Side chains at work in a kinase minibinder

The starting design is an 87-residue minibinder that rests its third and fourth helices against a serine kinase from Alphaproteobacteria. All structures and binding effects here are computed, and none is measured.

Target: MSHPDDTAPADGELRRTATITNQRGLHARASAKFVKLVATFDAEISVRRGESVVSGESIMGLMMLAAGPGTTVELRAMGVQADAAMAALLDLINRKFDEE

Starting binder: MKELLYKLIREVLKILAKYDPSDEWVKEIYERFDKFVKSDEGDYEDDFYRLLDLIEEYLEKNDIDEKAREKIMFLMDLVIIIYLEEN

The two are predicted to dock like this:
């Protein structure tokens, strides 16, 4: 049962699912790349795995999600550059954080 | 700002050492920190991220007091904020 809109997002909040495919998953270096990219946008980013939601600005938070290869996460974006941030973050994940 | 960064990491290490100062994990974290402090510009970033990975692995694999865990997480978030502002 996966409807794109199972939960009502906050007003103006984008939500997209992404699958982690790099070998090391959201380890420190990958999480740092994520956070550095987030910092270039005027947008508020969070990431959910299961019942855990962490700030897209916290490297330790992202690491503690323990999102290894094959793990699905939900990206949430809000703010004036939410669309651009979402597209950039999905691209980073699809490029496997520029690593194996 | 480097002095503040190192001071905060040392506070994390003091917390870890209280649980088992002879633990191979704690010893390895100290050795990785020493490497990071002695890093020249070329290896600095890599040594920092390896230190972060090792601390996270310790927290994931070891059952430490929840208040201590929360303090370590808070201190490491500050460390990372400072590091990213400088780099």
């Amino acid at each position: 049962m996966s409807h794109p809109d199972d939960t009502a997002p906050a007003d103006g909040e984008l939500r997209r699912t992404a699958t982690i495919t790099n070998q090391r998953g959201l380890h420190a270096r990958a999480s740092a790349k994520f956070v550095k990219l987030v910092a270039t946008f005027d947008a508020e980013i969070s990431v959910r795995r299961g019942e855990s939601v962490v700030s897209g600005e916290s490297i330790m938070g992202l690491m503690m999600l323990a999102a290894g290869p094959g793990t699905t996460v939900e990206l949430r974006a809000m703010g004036v550059q939410a669309d651009a941030a979402m597209a950039a973050l999905l691209d980073l994940i699809n490029r496997k954080f520029d690593e194996e | 700002m480097k002095e503040l960064l190192y001071k905060l990491i040392r506070e994390v290490l003091k917390i870890l050492a209280k649980y088992d100062p002879s633990d191979e994990w704690v010893k390895e974290i100290y050795e990785r920190f020493d490497k990071f402090v002695k890093s020249d510009e070329g290896d600095y970033e890599d040594d920092f991220y390896r230190l972060l990975d090792l601390i996270e692995e310790y927290l994931e694999k070891n059952d430490i007091d929840e208040k201590a865990r929360e303090k370590i997480m808070f201190l490491m978030d500050l460390v990372i904020i400072i590091y990213l502002e400088e780099n």

On helix 3, D46 and D53 form salt bridges with the target's R29 and R24, Y49 and L52 cover target A28, and E56 lies against target M63 and M64. On helix 4, M73, M76 and I80 gather around target M60, D77 hydrogen-bonds to target S58, and L84 meets target K36. Each step makes substitutions in the parent, the best binder so far, and is compared with it.

Problem: What does Y49I/L52W/E56Y/M73W do?

Solution: It is predicted to impair binding. All four positions touch the target in the parent, and the variant has no reliable placement. Three new aromatic rings may crowd the interface, but their effects cannot be separated.

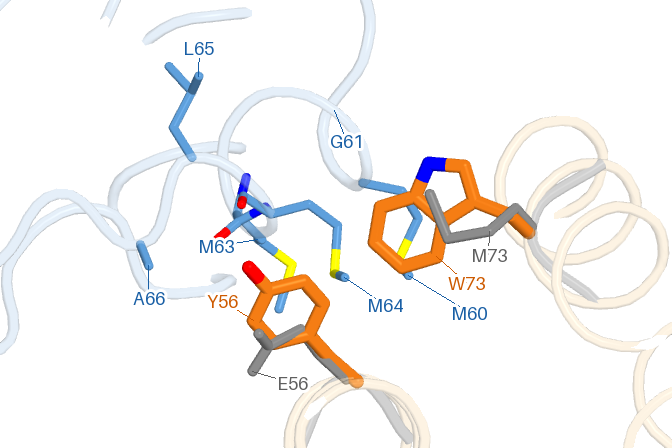
M73W and E56Y overlaid on the parent's pose near target M60, M63 and M64, with old side chains gray, new ones orange and target residues blue. In every panel, a dashed line is a polar contact in that particular model; a bond that most other predictions lack is treated as absent in the text.

Problem: How does D77Y fare?

Solution: This substitution is computed to be unfavorable. The binding geometry becomes uncertain, perhaps because a bulky tyrosine cannot reproduce the short aspartate's hydrogen bond to target S58.

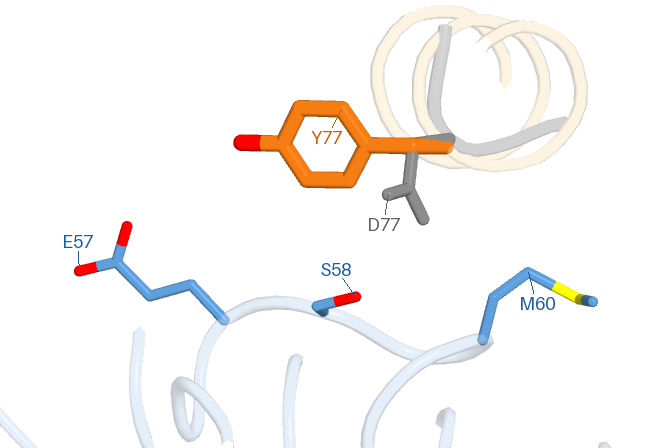
D77Y overlaid on the parent's pose by target E57, S58 and M60.

Problem: What comes of E45Y?

Solution: It is predicted to diminish binding, and no clear pose emerges. E45 only grazes target R29 and K36, but its negative charge may still complement those basic residues.

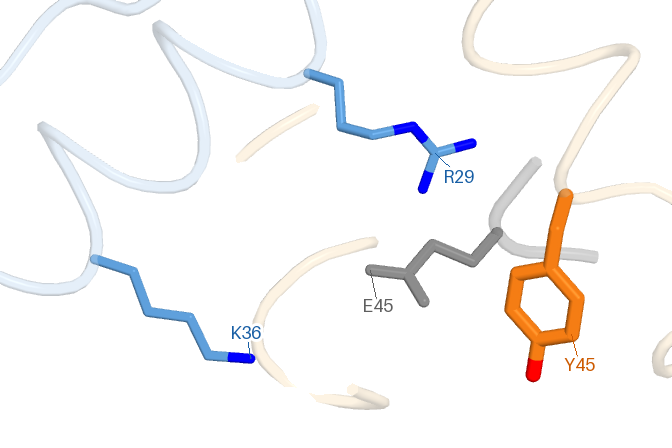
E45Y near target R29 and K36.

Problem: And K7N/M73I/M76G/L84V?

Solution: The set is predicted to be harmful and cannot be placed with confidence. K7 lies outside the interface, while the other substitutions reshape or trim side chains touching target M60, M64 and K36. None can be blamed individually.

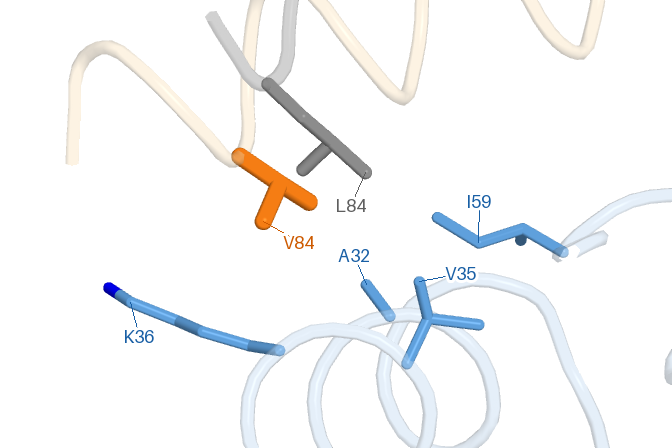
L84V beside target V35, K36 and I59.

Problem: What follows from L59K?

Solution: Binding is predicted to diminish, with no dependable pose. Binder L59 just brushes target M60, and a charged lysine probably suits this nonpolar neighborhood poorly.

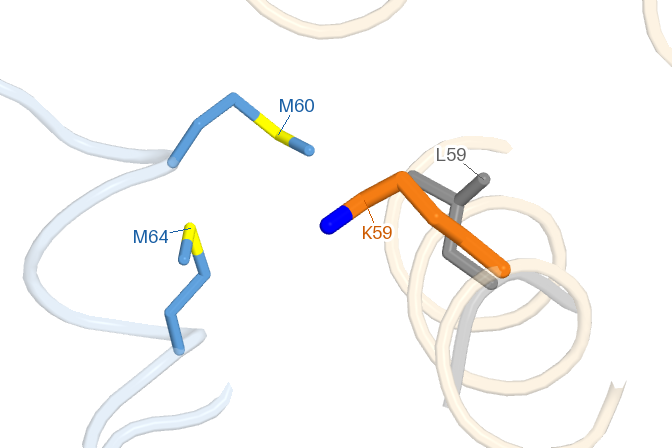
L59K near target M60 and M64.

Problem: What is the effect of Y44D?

Solution: It is predicted to boost binding greatly and becomes the parent. Neither residue steadily touches the target, so direct contacts do not explain the gain. Elsewhere, binder D77 settles against target S58 and I59, while D46 loses its bridge to target R29, and Y49 and L52 lose contact with target A32 and A28, respectively.

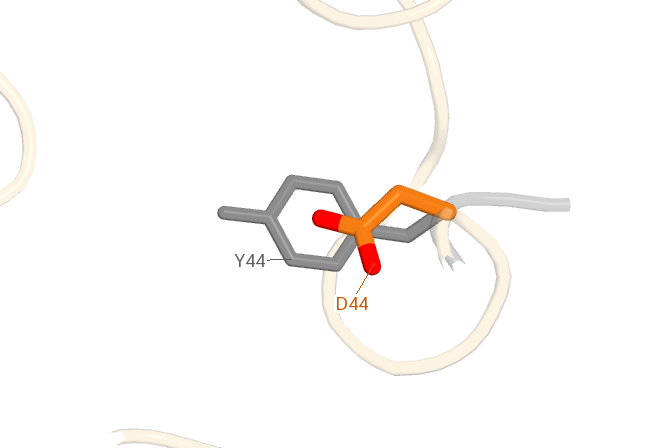
Y44D, with the old binder overlaid on the new pose.

Problem: How does E45D/L84R compare?

Solution: The pair is computed to be unfavorable. The shorter D45 loses the salt bridge that E45 now makes with target R29, and position 84 moves from that arginine to target I59. The binder shifts, restoring D46's bridge but pulling D77 off the backbone of target I59.

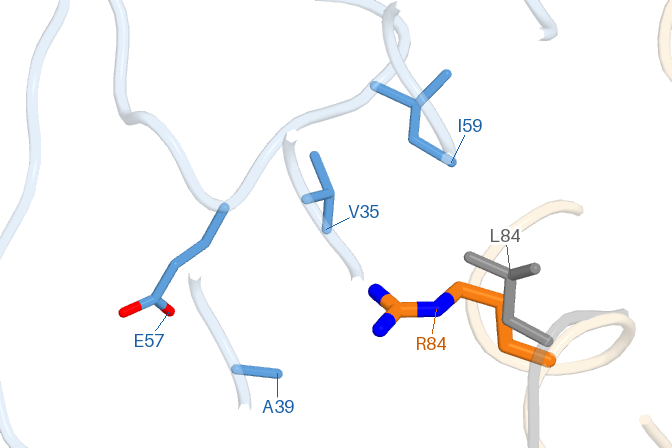
L84R near target V35 and I59, with the old binder overlaid on the new pose.

Problem: What happens with E56R/I80R?

Solution: It is predicted to impair binding severely, leaving no trustworthy pose. E56 lies on target M64, and I80 on target I59 and M60. Two long cations are plausibly a poor match for that greasy surface.

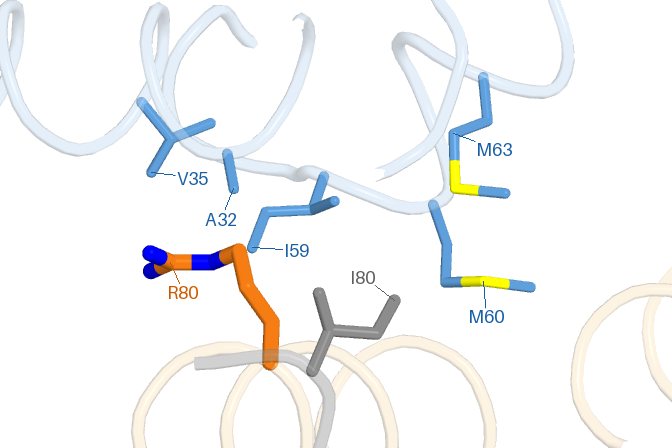
I80R overlaid on the parent's pose near target V35, I59 and M60.

Problem: What about Y49H/E56S/R69V/I80T?

Solution: Together these are predicted to be harmful. H49 keeps target A28 and adds R29, S56 trades target M64 for M63, V69 loses a faint touch on M64, and T80 holds target I59 but releases M60. Helix 3 gains contacts, yet D77 loses its backbone hydrogen bond to target I59, so a loosened helix 4 may be the cost.

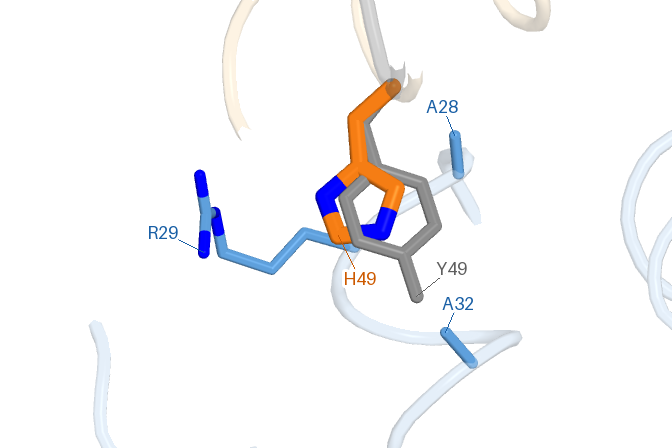
Y49H by target A28, R29 and A32, with the old binder overlaid on the new pose.

Problem: Where does L52E/E56F/R69I/L84V lead?

Solution: It is computed to be strongly unfavorable, and its placement is unresolved. The parent's L52 rests on target M63, E56 and R69 border target M64, and L84 meets target R29. A carboxylate beside M63 is one possible culprit.

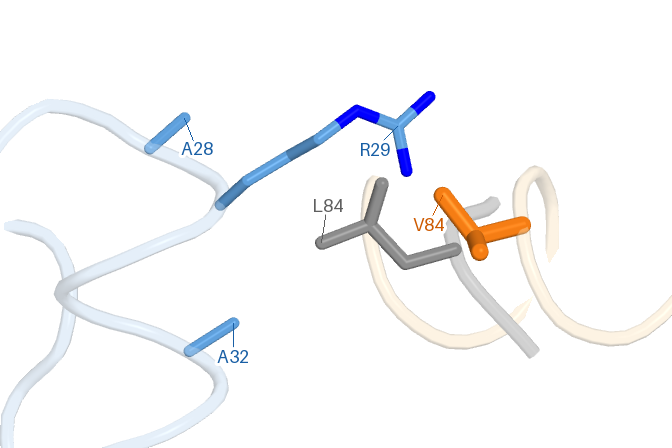
L84V overlaid on the parent's pose near target A28, R29 and A32.

Problem: What does E56L/L59F/E60Q/R69A bring?

Solution: Binding is predicted to diminish sharply, with no convincing pose. All four original side chains flank target M64. A more hydrophobic lining is apparently not enough there, and shape may matter too.

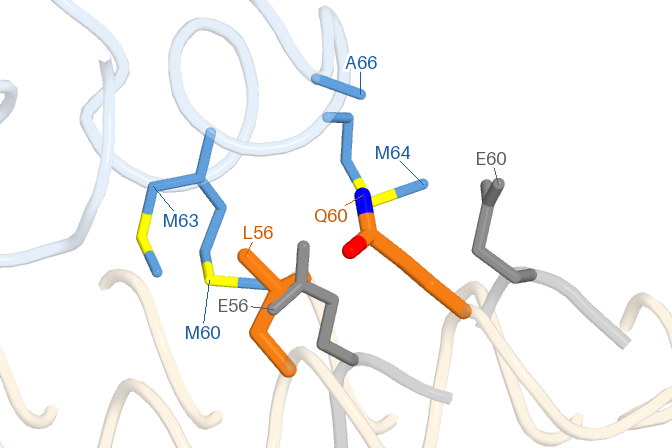
E56L and E60Q near target M60, M63 and M64.

Problem: How does M76G/I80F perform?

Solution: It is predicted to improve binding greatly and is carried forward. G76 gives up most of methionine's contact with target M60, while F80 keeps target I59 and reaches A32 and V35. Binder D46 and D53 regain salt bridges to target R29 and R24. The ring probably fills this nonpolar patch better, though the substitutions are not tested apart here.

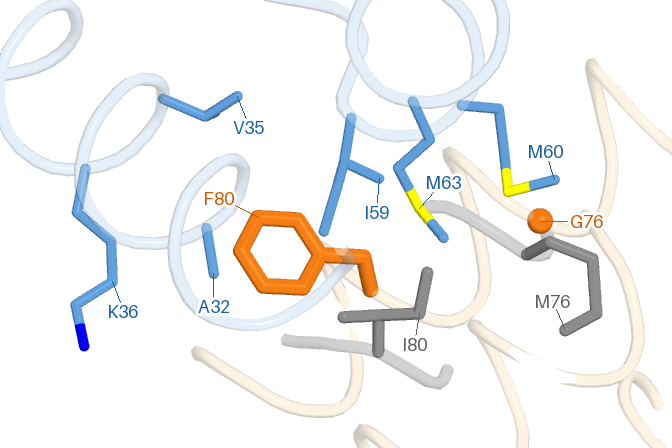
I80F and M76G among target A32, V35, I59 and M60.

Problem: What results from E45A/K61G?

Solution: The pair is predicted to impair binding. Alanine forfeits E45's salt bridge and packing with target R29. Position 61 has no lasting target contact either way, although glycine could weaken the helix.

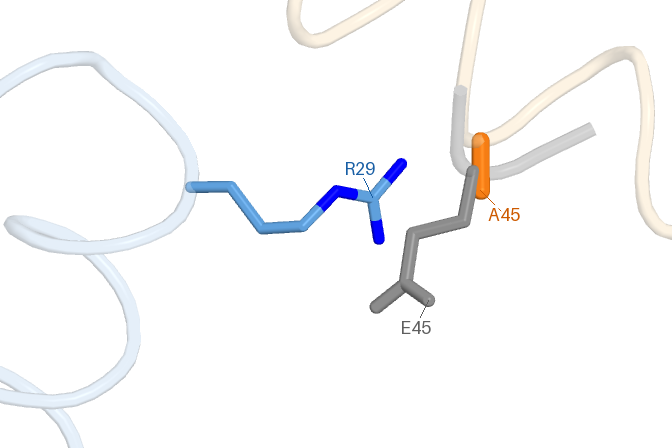
E45A beside target R29.

Problem: And L59N/L84V?

Solution: This combination is predicted to be very harmful, and the pose becomes doubtful. L59 now rests on target M64, and L84 on target K36. As with lysine earlier, a polar residue at 59 may be a poor partner for methionine.

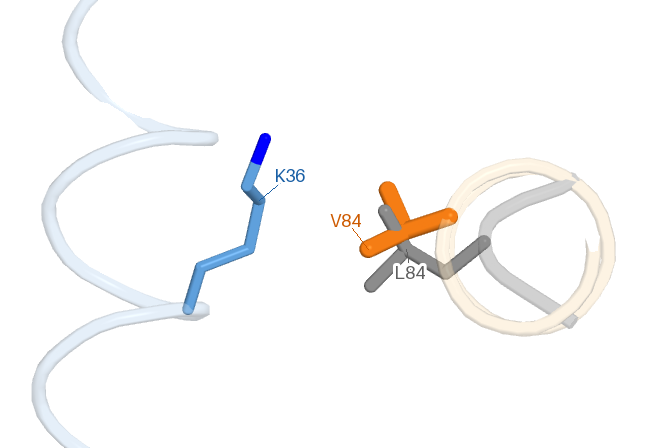
L84V overlaid on the parent's pose by target K36.

Problem: What does E45D/I55Y change?

Solution: It is computed to be highly unfavorable. Y55 touches target M60 more fully than isoleucine does, and L52 gains target A28, but D45 again drops the bridge to target R29. Glutamate's extra reach seems to matter, though the tyrosine could share the blame.

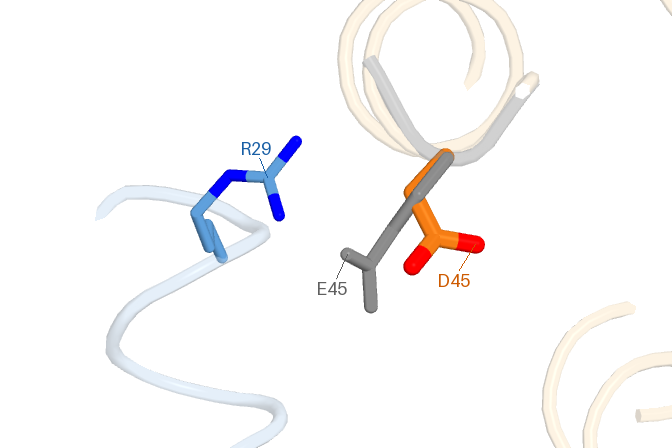
E45D beside target R29.

Problem: How does Y49W/E56V/D77L/F80Y turn out?

Solution: It is predicted to diminish binding greatly. W49 keeps tyrosine's partners and V56 adds target M60, but Y80 loses target V35. Leucine cannot make D77's hydrogen bonds to target S58 and the backbone of I59 and M60, which is probably the heaviest loss.

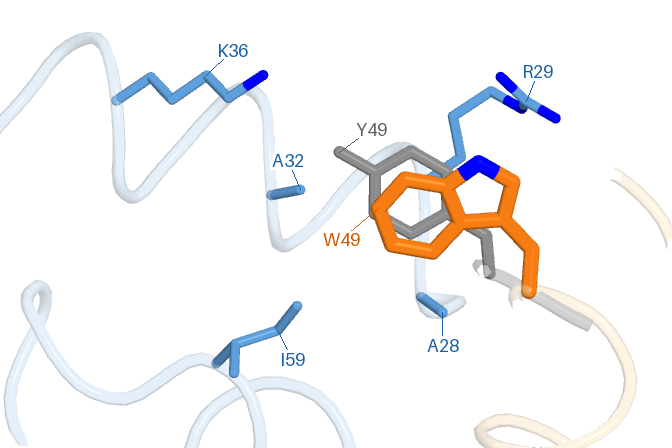
Y49W near target A28, R29 and A32.

Problem: What is the outcome of E24K/M73K/G76M/L84V?

Solution: The set is predicted to be helpful and is kept. Position 24 stays clear of the target. K73 preserves contact with target M60 and M64, presumably through its hydrocarbon stem, and V84 still meets target K36. M76 restores packing on target M60, and L52 regains target A28. No substitution can take sole credit, but F80 evidently does not need a glycine at 76.

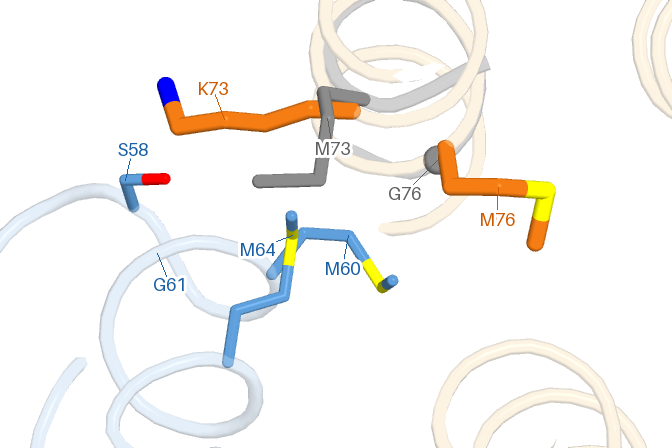
M73K and G76M near target S58, M60 and M64.

That variant is the best overall. It carries E24K/Y44D/M73K/I80F/L84V, has a confidently modelled interface and is predicted to bind far better than the start.

Final binder: MKELLYKLIREVLKILAKYDPSDKWVKEIYERFDKFVKSDEGDDEDDFYRLLDLIEEYLEKNDIDEKAREKIKFLMDLVFIIYVEEN

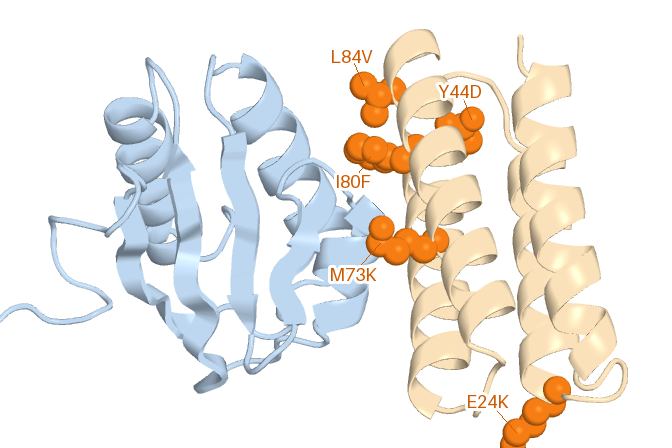
The final complex, with the target pale blue, the binder pale orange and side chains that differ from the start as orange spheres.

The predictions favor a binder with acids around a nonpolar core. Glutamate at 45 and aspartate at 46 pair with target R29, D53 pairs with target R24, and D77 accepts hydrogen bonds from target S58 and the backbone of I59 and M60. Aspartate is also preferred over tyrosine at 44, for reasons that remain unclear.

Between these anchors, the favored design has Y49 over target A28 and A32, and phenylalanine at 80 against target A32, V35 and I59. The target's M60, M63 and M64 are covered by binder L52, L59 and M76 and by the long side chains of E56, R69 and K73. Valine is tolerated at 84, beside target K36.

The predictions argue against shortening or neutralizing E45, replacing D77 with a bulky uncharged residue, or making position 59 polar. Every variant that changes E56 also fares worse, though always alongside other substitutions.